# Fitting a nanobody to the SseB N-terminal domain

A phenylalanine on a β-strand stands out at this binding site, its ring flanked by leucine, methionine and several polar side chains. It belongs to the target, an SseB protein N-terminal domain-containing protein from Actinomycetes. The binder is a 112-residue nanobody.

Target sequence: MSYSVFVQRFAHGDAAPMDDALAQELLAPYVVRSEPEFGFVRIAASDGGRADVYASPGSLMVSRFSWGGILDVLAGLVERLDAVLLLQEGVAVLATAGQRAHLPPELQPDAVVVDLTGAAVRAVIEGL

Starting nanobody: EVQLVESGGGLVQAGGSLRLSCVASGISLENEILAWYRQPPGNERDWVATIMGKFALYADSVKGRFTVSRDNAKNTLYLQMNSLEPEDTATYYCWDVNHNIWGQGTLVTVSS

Predicted complex (target, then binder):
């Protein structure tokens, strides 16, 4: 399945830095391939699901992933990095209601607050 | 055959403007995550901007000067570059993230 999402932090209505070193630390146990010159890693979850991850300053772009265990990994990243999950349709998935006010205004109306689990993320994506 | 083709590069004086285009064939850009990267001479590719849905993200070095947009009817991604600086000199590439397809690049040279 060709689907892409972002793990992105926001503050004060704009994109904000993430702890990039923590992001790398959190991804490390899952890495099965790395191409550092592109900020690229391929990860695999315990259920064998895979994803391509592209790191840029303050942002992780996650592509070409199997649903299931990968969504649990993404949910954990979002929580630990104080980030939101931006779906490719432009919908932000939030762990807490308070995060809505930190989003850029154009993302606020359609943002969805969930208990941040892989299953909840999947339900939001499938409902779009 | 799926292709992304950039155009609009060239020589421009510092302070000037250019608009880059990236035209897709063989795929639709609608609903794709699309990005611009640039490769300065002798350096690695650096991220410039990404567009997803109606939302765009920009590298700090270009915020306020560059604008990414798309025209789904023309199957084209754009990068409007204003207030260009010599440090913006690079080959600019468009990238369809979902399909993992890069264009061939268009050279932008900003003279002081």

All structures and binding outcomes here come from computer prediction, not from measurement. Numbering is sequential along each chain and follows no antibody scheme. Mutations are always in the nanobody, and each mutant is compared with the template, the best design up to that point.

## CDR2 and the surface around target F6

What does M52V, in CDR2, do to predicted affinity?

Result: Predicted affinity is much higher, and this mutant becomes the template. Methionine lies against target F6 and L86, whereas valine meets L86 and Q88. Binder N31 gains a backbone hydrogen bond to target Q88 and binder I33 reaches target V5, although binder W47 and T50 lose contacts. The compact, branched side chain may let the loops settle nearer Q88.

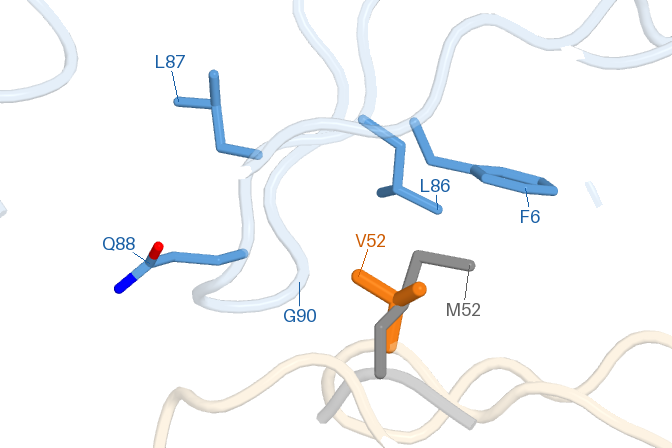
M52V near target F6, L86 and Q88, with the old side chain gray, the new one orange and target residues blue. Dashes in these pictures mark polar contacts in a single prediction; the text goes by what most predictions agree on, which may be fewer bonds.

How does F55W, further along CDR2, compare?

Result: Predicted affinity is about the same, so F55 stays. Phenylalanine already covers target F10, L86, P104, E106 and L107. Tryptophan keeps these and adds F6 and Q8, so the patch has room for a larger ring but does not seem to reward it.

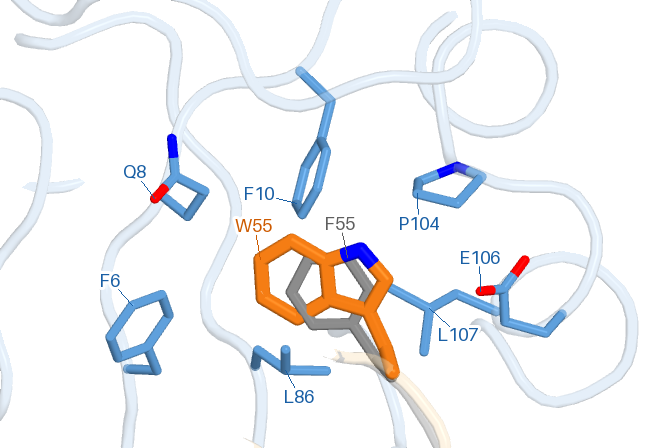
F55W among target F6, Q8, F10, L86 and L107.

What follows from pairing G53A with F55Y in CDR2?

Result: There is little change in predicted affinity, and neither mutation is kept. Alanine, like glycine, only grazes target Q88, E89 and G90. Tyrosine retains target F10, P104 and L107 but gives up L86 and E106, suggesting some latitude in how an aromatic ring sits here.

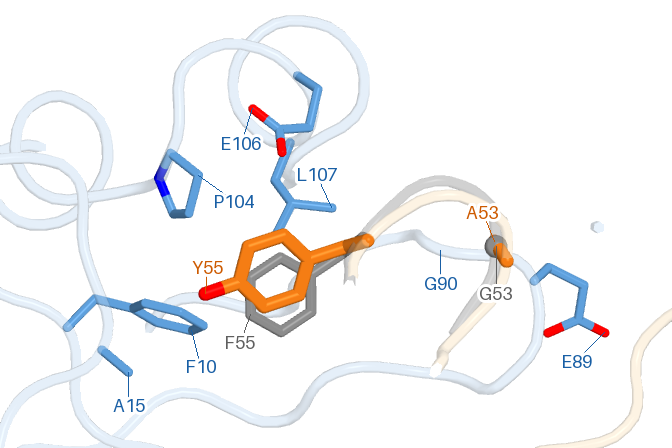
G53A and F55Y beside target F10, E89, G90 and L107.

How do T50R and V52L, both in CDR2, fare together?

Result: Predicted affinity is much lower. In the template, T50 brushes target M61 and V52 rests on target L86 and Q88, but the mutant cannot be placed reliably. A long, charged arginine may suit this nonpolar surface poorly, though leucine could also be responsible.

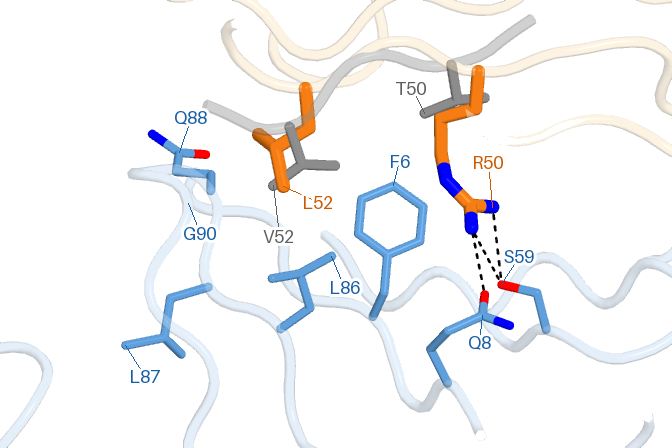
T50R and V52L near target F6, S59, L86 and Q88.

## The loops beside target Q88 and R64

What is the effect of L29I in CDR1 with A56G in CDR2?

Result: The pair gives higher predicted affinity, and both mutations enter the template. Neither position touches the target consistently, before or after. Elsewhere, binder I33 and T50 gain contact with target F6, and binder G53 forms a backbone-to-backbone hydrogen bond with target Q88. A change in loop shape is plausible, but neither mutation can be credited alone.

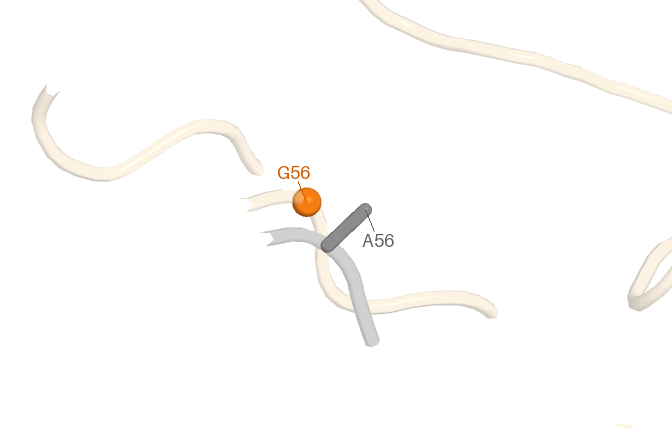
A56G, with no target residue close enough to be drawn.

What happens with G53S in CDR2?

Result: Predicted affinity is lower. Serine loses glycine's backbone bond to target Q88 and only skims Q88, E89 and G90, while binder N31 parts from E89. Alanine was tolerated before this bond appeared, so the present loop shape may depend on glycine's small size and flexibility.

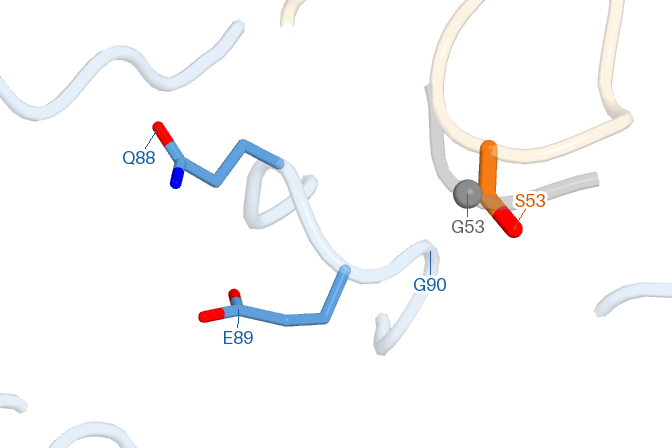
G53S beside target Q88, E89 and G90.

Where do N31K in CDR1 and N98E in CDR3 leave the design?

Result: They leave it with much lower predicted affinity. Lysine preserves asparagine's contacts with target Q88 and E89. Glutamate bonds to target S2, S4 and R64 but loses the hydrogen bond from N98 to target Q88, and binder N100 leaves R64. The longer, charged side chain may displace CDR3, although its effect is not isolated.

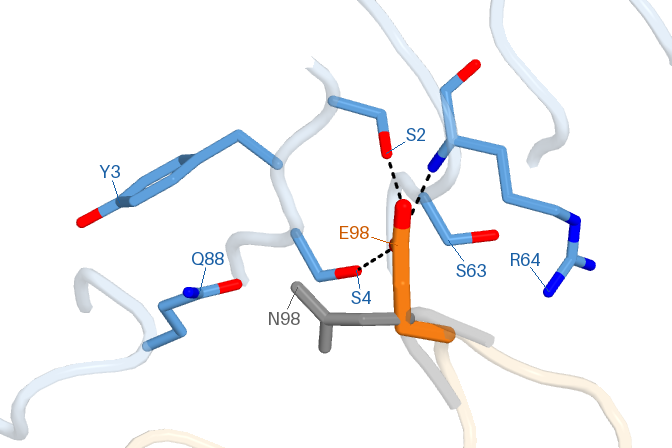
N98E among target S2, S4, R64 and Q88.

What if N31K is instead paired with N100M in CDR3?

Result: This mutant's predicted affinity is lower. Lysine again keeps the contacts at position 31, while methionine has only a faint contact with target R64, where asparagine sat closely. Binder T50 and L57 lose target F6, and binder G53 loses its bond to target Q88. Either mutation could cause this loosening.

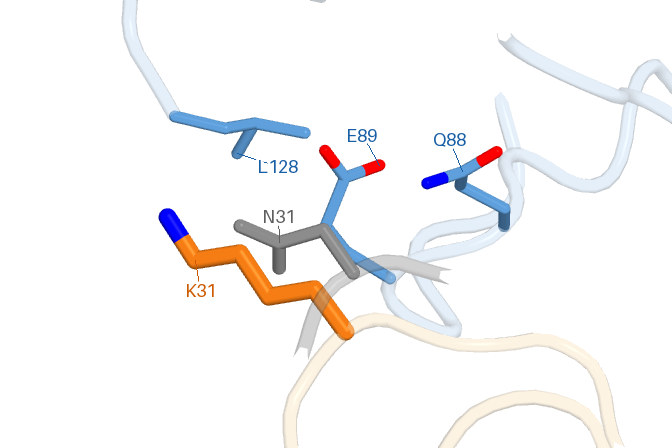
N31K near target Q88, E89 and L128.

How does the nanobody respond to G53I in CDR2 with V97R in CDR3?

Result: Predicted affinity is much lower, and the nanobody binds in a different modelled pose. Position 53 trades target Q88 for E106. Arginine abandons valine's partners, target M61 and R64, for E89 and a salt bridge with D110. These larger side chains may not fit the original arrangement, and the salt bridge does not make up the loss.

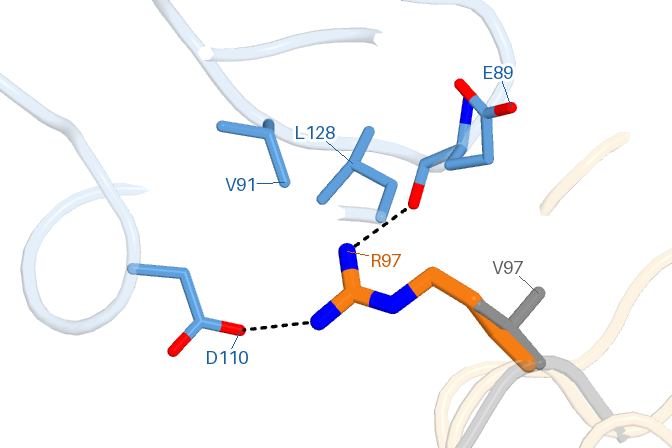
V97R near target E89, V91 and D110, with the old binder laid onto the new pose.

## CDR3, target M61 and the neighboring loops

What does W95Y do at the base of CDR3?

Result: The model predicts lower affinity. Tryptophan lies against target Y54 and M61, whereas tyrosine finds no stable partner. CDR2 also loses contacts, including binder T50 with target F6, despite gains at binder K54 and N98. An aromatic ring alone is evidently not enough, and the hydroxyl may be awkward here.

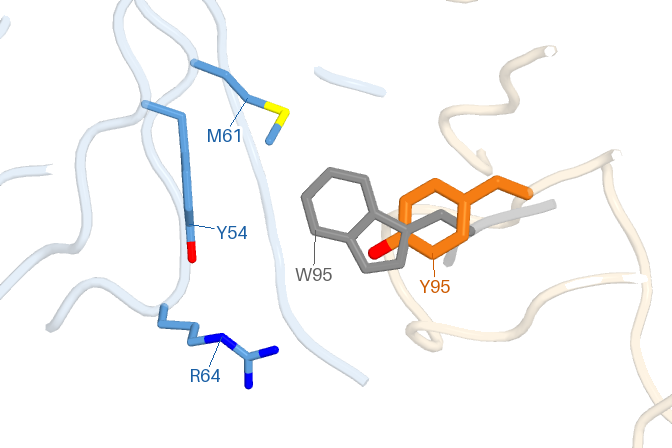
W95Y near target Y54, M61 and R64.

How does V97A, in CDR3, compare with the template?

Result: Predicted affinity is lower. Alanine keeps valine's contact with target M61 and its backbone bond to R64. However, binder I33 shifts from target F6 to M61, and binder N31 and G53 lose contacts. Valine's extra methyl groups may help hold the neighboring loops in place.

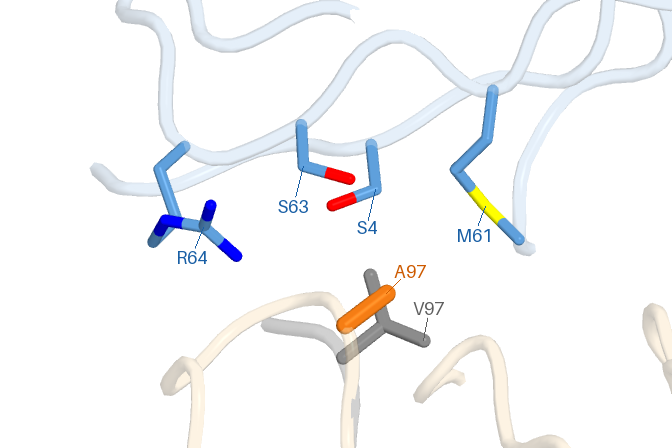
V97A beside target S4, M61, S63 and R64.

What comes of N31R in CDR1 with V52I in CDR2?

Result: Predicted affinity is essentially unchanged, and the template stays. Arginine keeps target Q88 and E89, while isoleucine touches target F6, L86 and Q88, as valine does in this template. Position 52 appears to accept either β-branched hydrophobic residue. The bond from position 31 uses its backbone, which may explain the tolerance there.

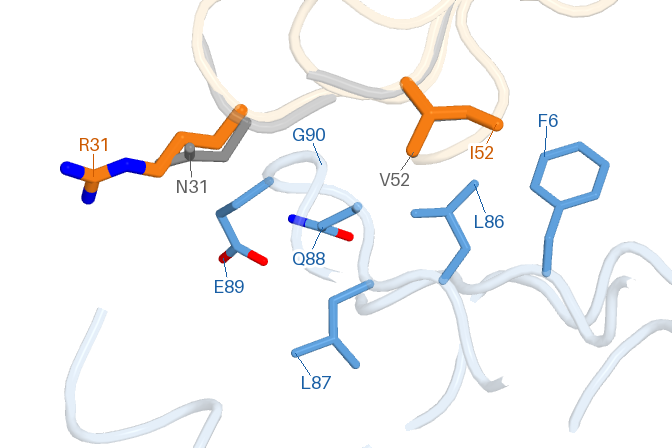
N31R and V52I near target F6, L86, Q88 and E89.

How do N31S in CDR1 and T50K in CDR2 perform?

Result: Much lower affinity is predicted. Serine keeps the backbone bond to target Q88 but loses E89. Lysine still touches target F6 and adds a hydrogen bond to S59, yet binder G53, F55 and L57 lose target Q88, L86 and F6, respectively. As with T50R, a long, positive side chain may disturb this patch, though neither is tested alone.

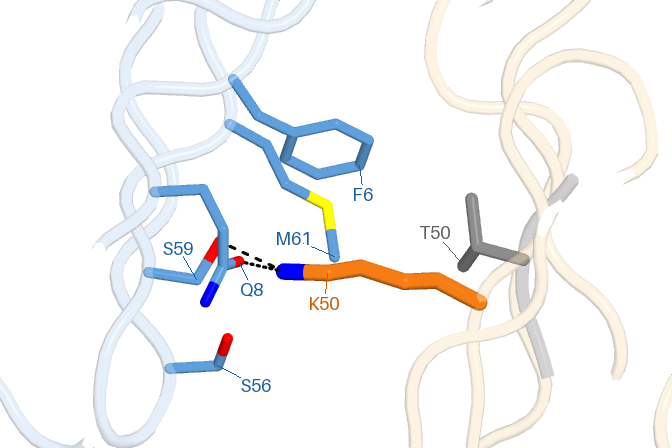
T50K among target F6, Q8, S59 and M61.

What is the outcome of E30K in CDR1 with V97F in CDR3?

Result: Predicted affinity is much lower. Position 30 has no lasting target contact with either charge. Phenylalanine keeps valine's contacts with target M61 and R64, but binder I33 and V52 both lose target F6. The ring may prop the surfaces apart, although the charge reversal could also contribute.

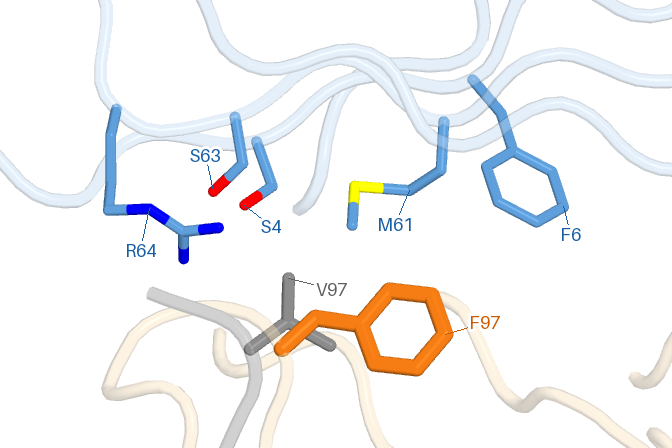
V97F among target S4, F6, M61 and R64.

What do G53N in CDR2 and N100L in CDR3 do together?

Result: The pair has lower predicted affinity. Asparagine replaces glycine's bond to target Q88 with one to the backbone of E89, while leucine maintains contact with target R64. Binder W47, L57 and K63 gain contacts as N31, I33 and F55 lose some, suggesting a less favorable seating.

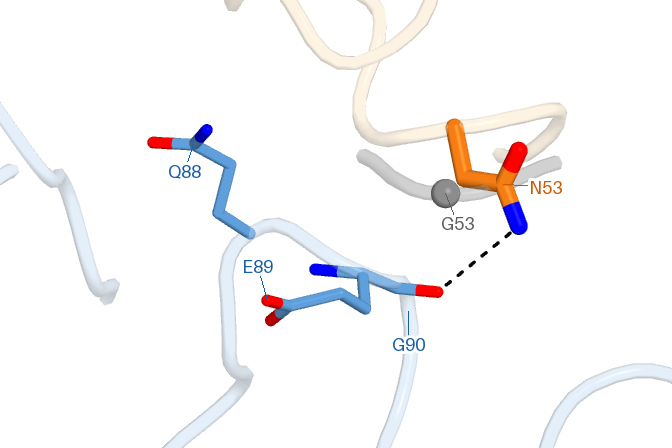
G53N beside target Q88, E89 and G90.

How does V52A in CDR2 fare with N98D in CDR3?

Result: Predicted affinity is much lower, and no dependable pose emerges. In the template, V52 fills space by target F6, L86 and Q88, and N98 bonds to target S2 and Q88. Alanine may leave a gap, and aspartate lacks asparagine's side-chain hydrogen-bond donor. Either could matter.

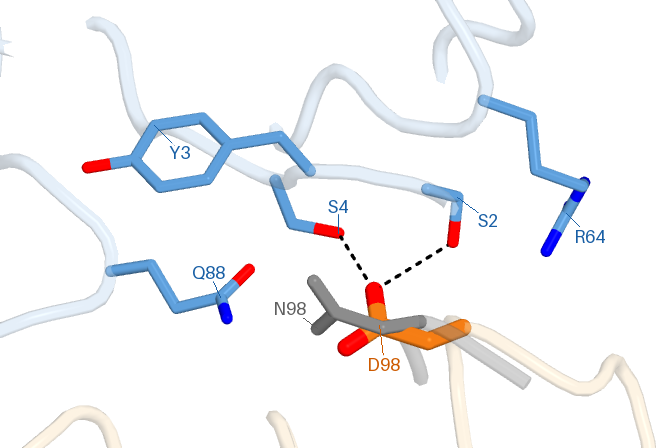
N98D near target S2, S4, R64 and Q88.

## CDR2 and the patch around target F10

What happens when CDR2 carries both G53E and F55Q?

Result: Predicted affinity is much lower, with a changed pose. Glutamate loses glycine's bond to target Q88 and finds no regular contact. Glutamine leaves the patch around target F10, L86 and L107 and bonds to target S56. Polar residues probably suit that surface poorly, though the two effects cannot be separated.

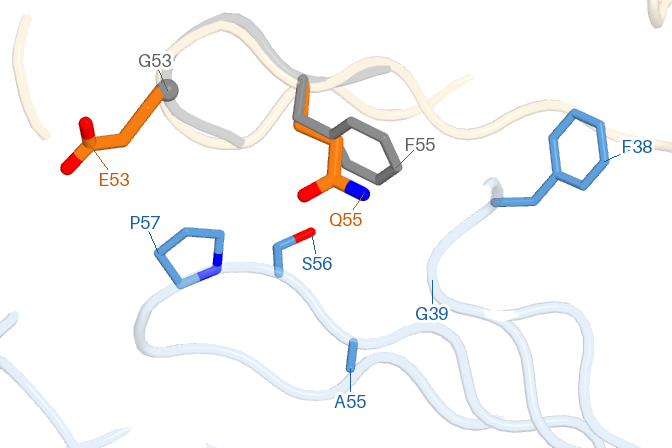
G53E and F55Q with target F38, S56 and P57, the old binder laid onto the new pose.

What is the effect of L57F in CDR2 with W95L in CDR3?

Result: Predicted affinity is higher, and both mutations are kept. L57 touches only target F6, whereas phenylalanine spreads across F6, Q8, F10, A15 and L86. L95 retains target Y54 and releases M61, which binder A35 and Y37 now meet, while binder R45 reaches target F38. Binder N31, I33 and G53 lose contacts, including the G53 backbone bond. The broad ring and smaller leucine may allow a closer fit, but neither is tested alone.

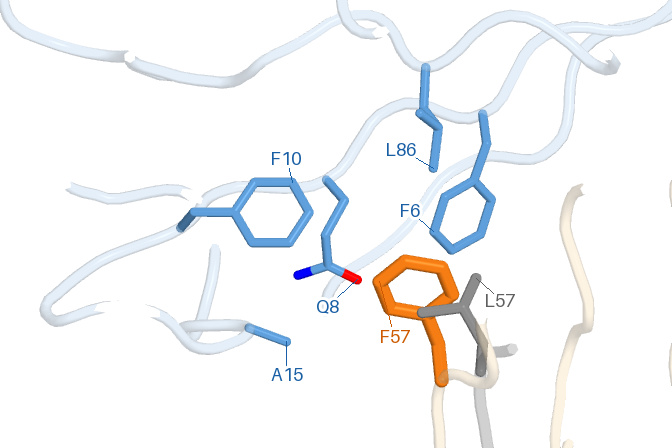
L57F among target F6, Q8, F10, A15 and L86.

## What the target wants

The best design carries L29I, M52V, A56G, L57F and W95L. Its modelled interface is confident, and its predicted affinity is much higher than that of the starting nanobody.

Best design: EVQLVESGGGLVQAGGSLRLSCVASGISIENEILAWYRQPPGNERDWVATIVGKFGFYADSVKGRFTVSRDNAKNTLYLQMNSLEPEDTATYYCLDVNHNIWGQGTLVTVSS

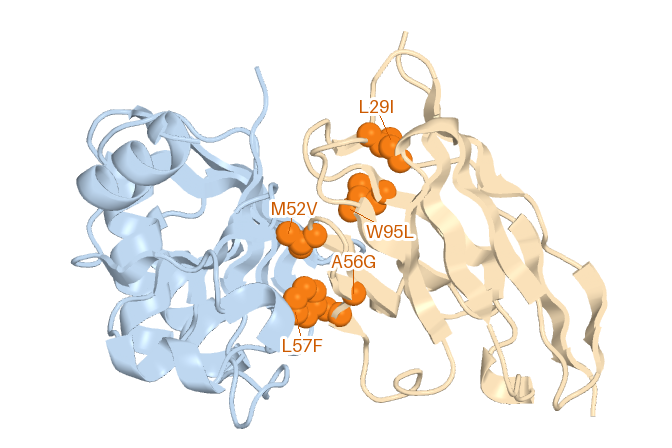
The whole complex, with the target pale blue, the binder pale orange and side chains that differ from the start as orange spheres.

The predictions favor close, largely nonpolar packing over target F6, L86 and M61. On the binder, that means valine or isoleucine at 52, a small threonine at 50, an aromatic ring at 55 and valine at 97. Phenylalanine at 57 and leucine at 95 are favored as a pair. Around this core, binder N31 and N98 bond to target Q88, N98 also holds S2 and S4, and binder N100 and W102 bond to target Y54. Glycine is the safest choice at 53, even though its backbone bond is absent from the best design.

The predictions disfavor serine at 53, tyrosine at 95 and alanine at 97. Paired mutations also suggest avoiding positive charge at 50, acidic residues at 98, glutamine at 55 and bulk at 53 or 97. Throughout, a new hydrogen bond or salt bridge does not raise predicted affinity when the surrounding fit suffers.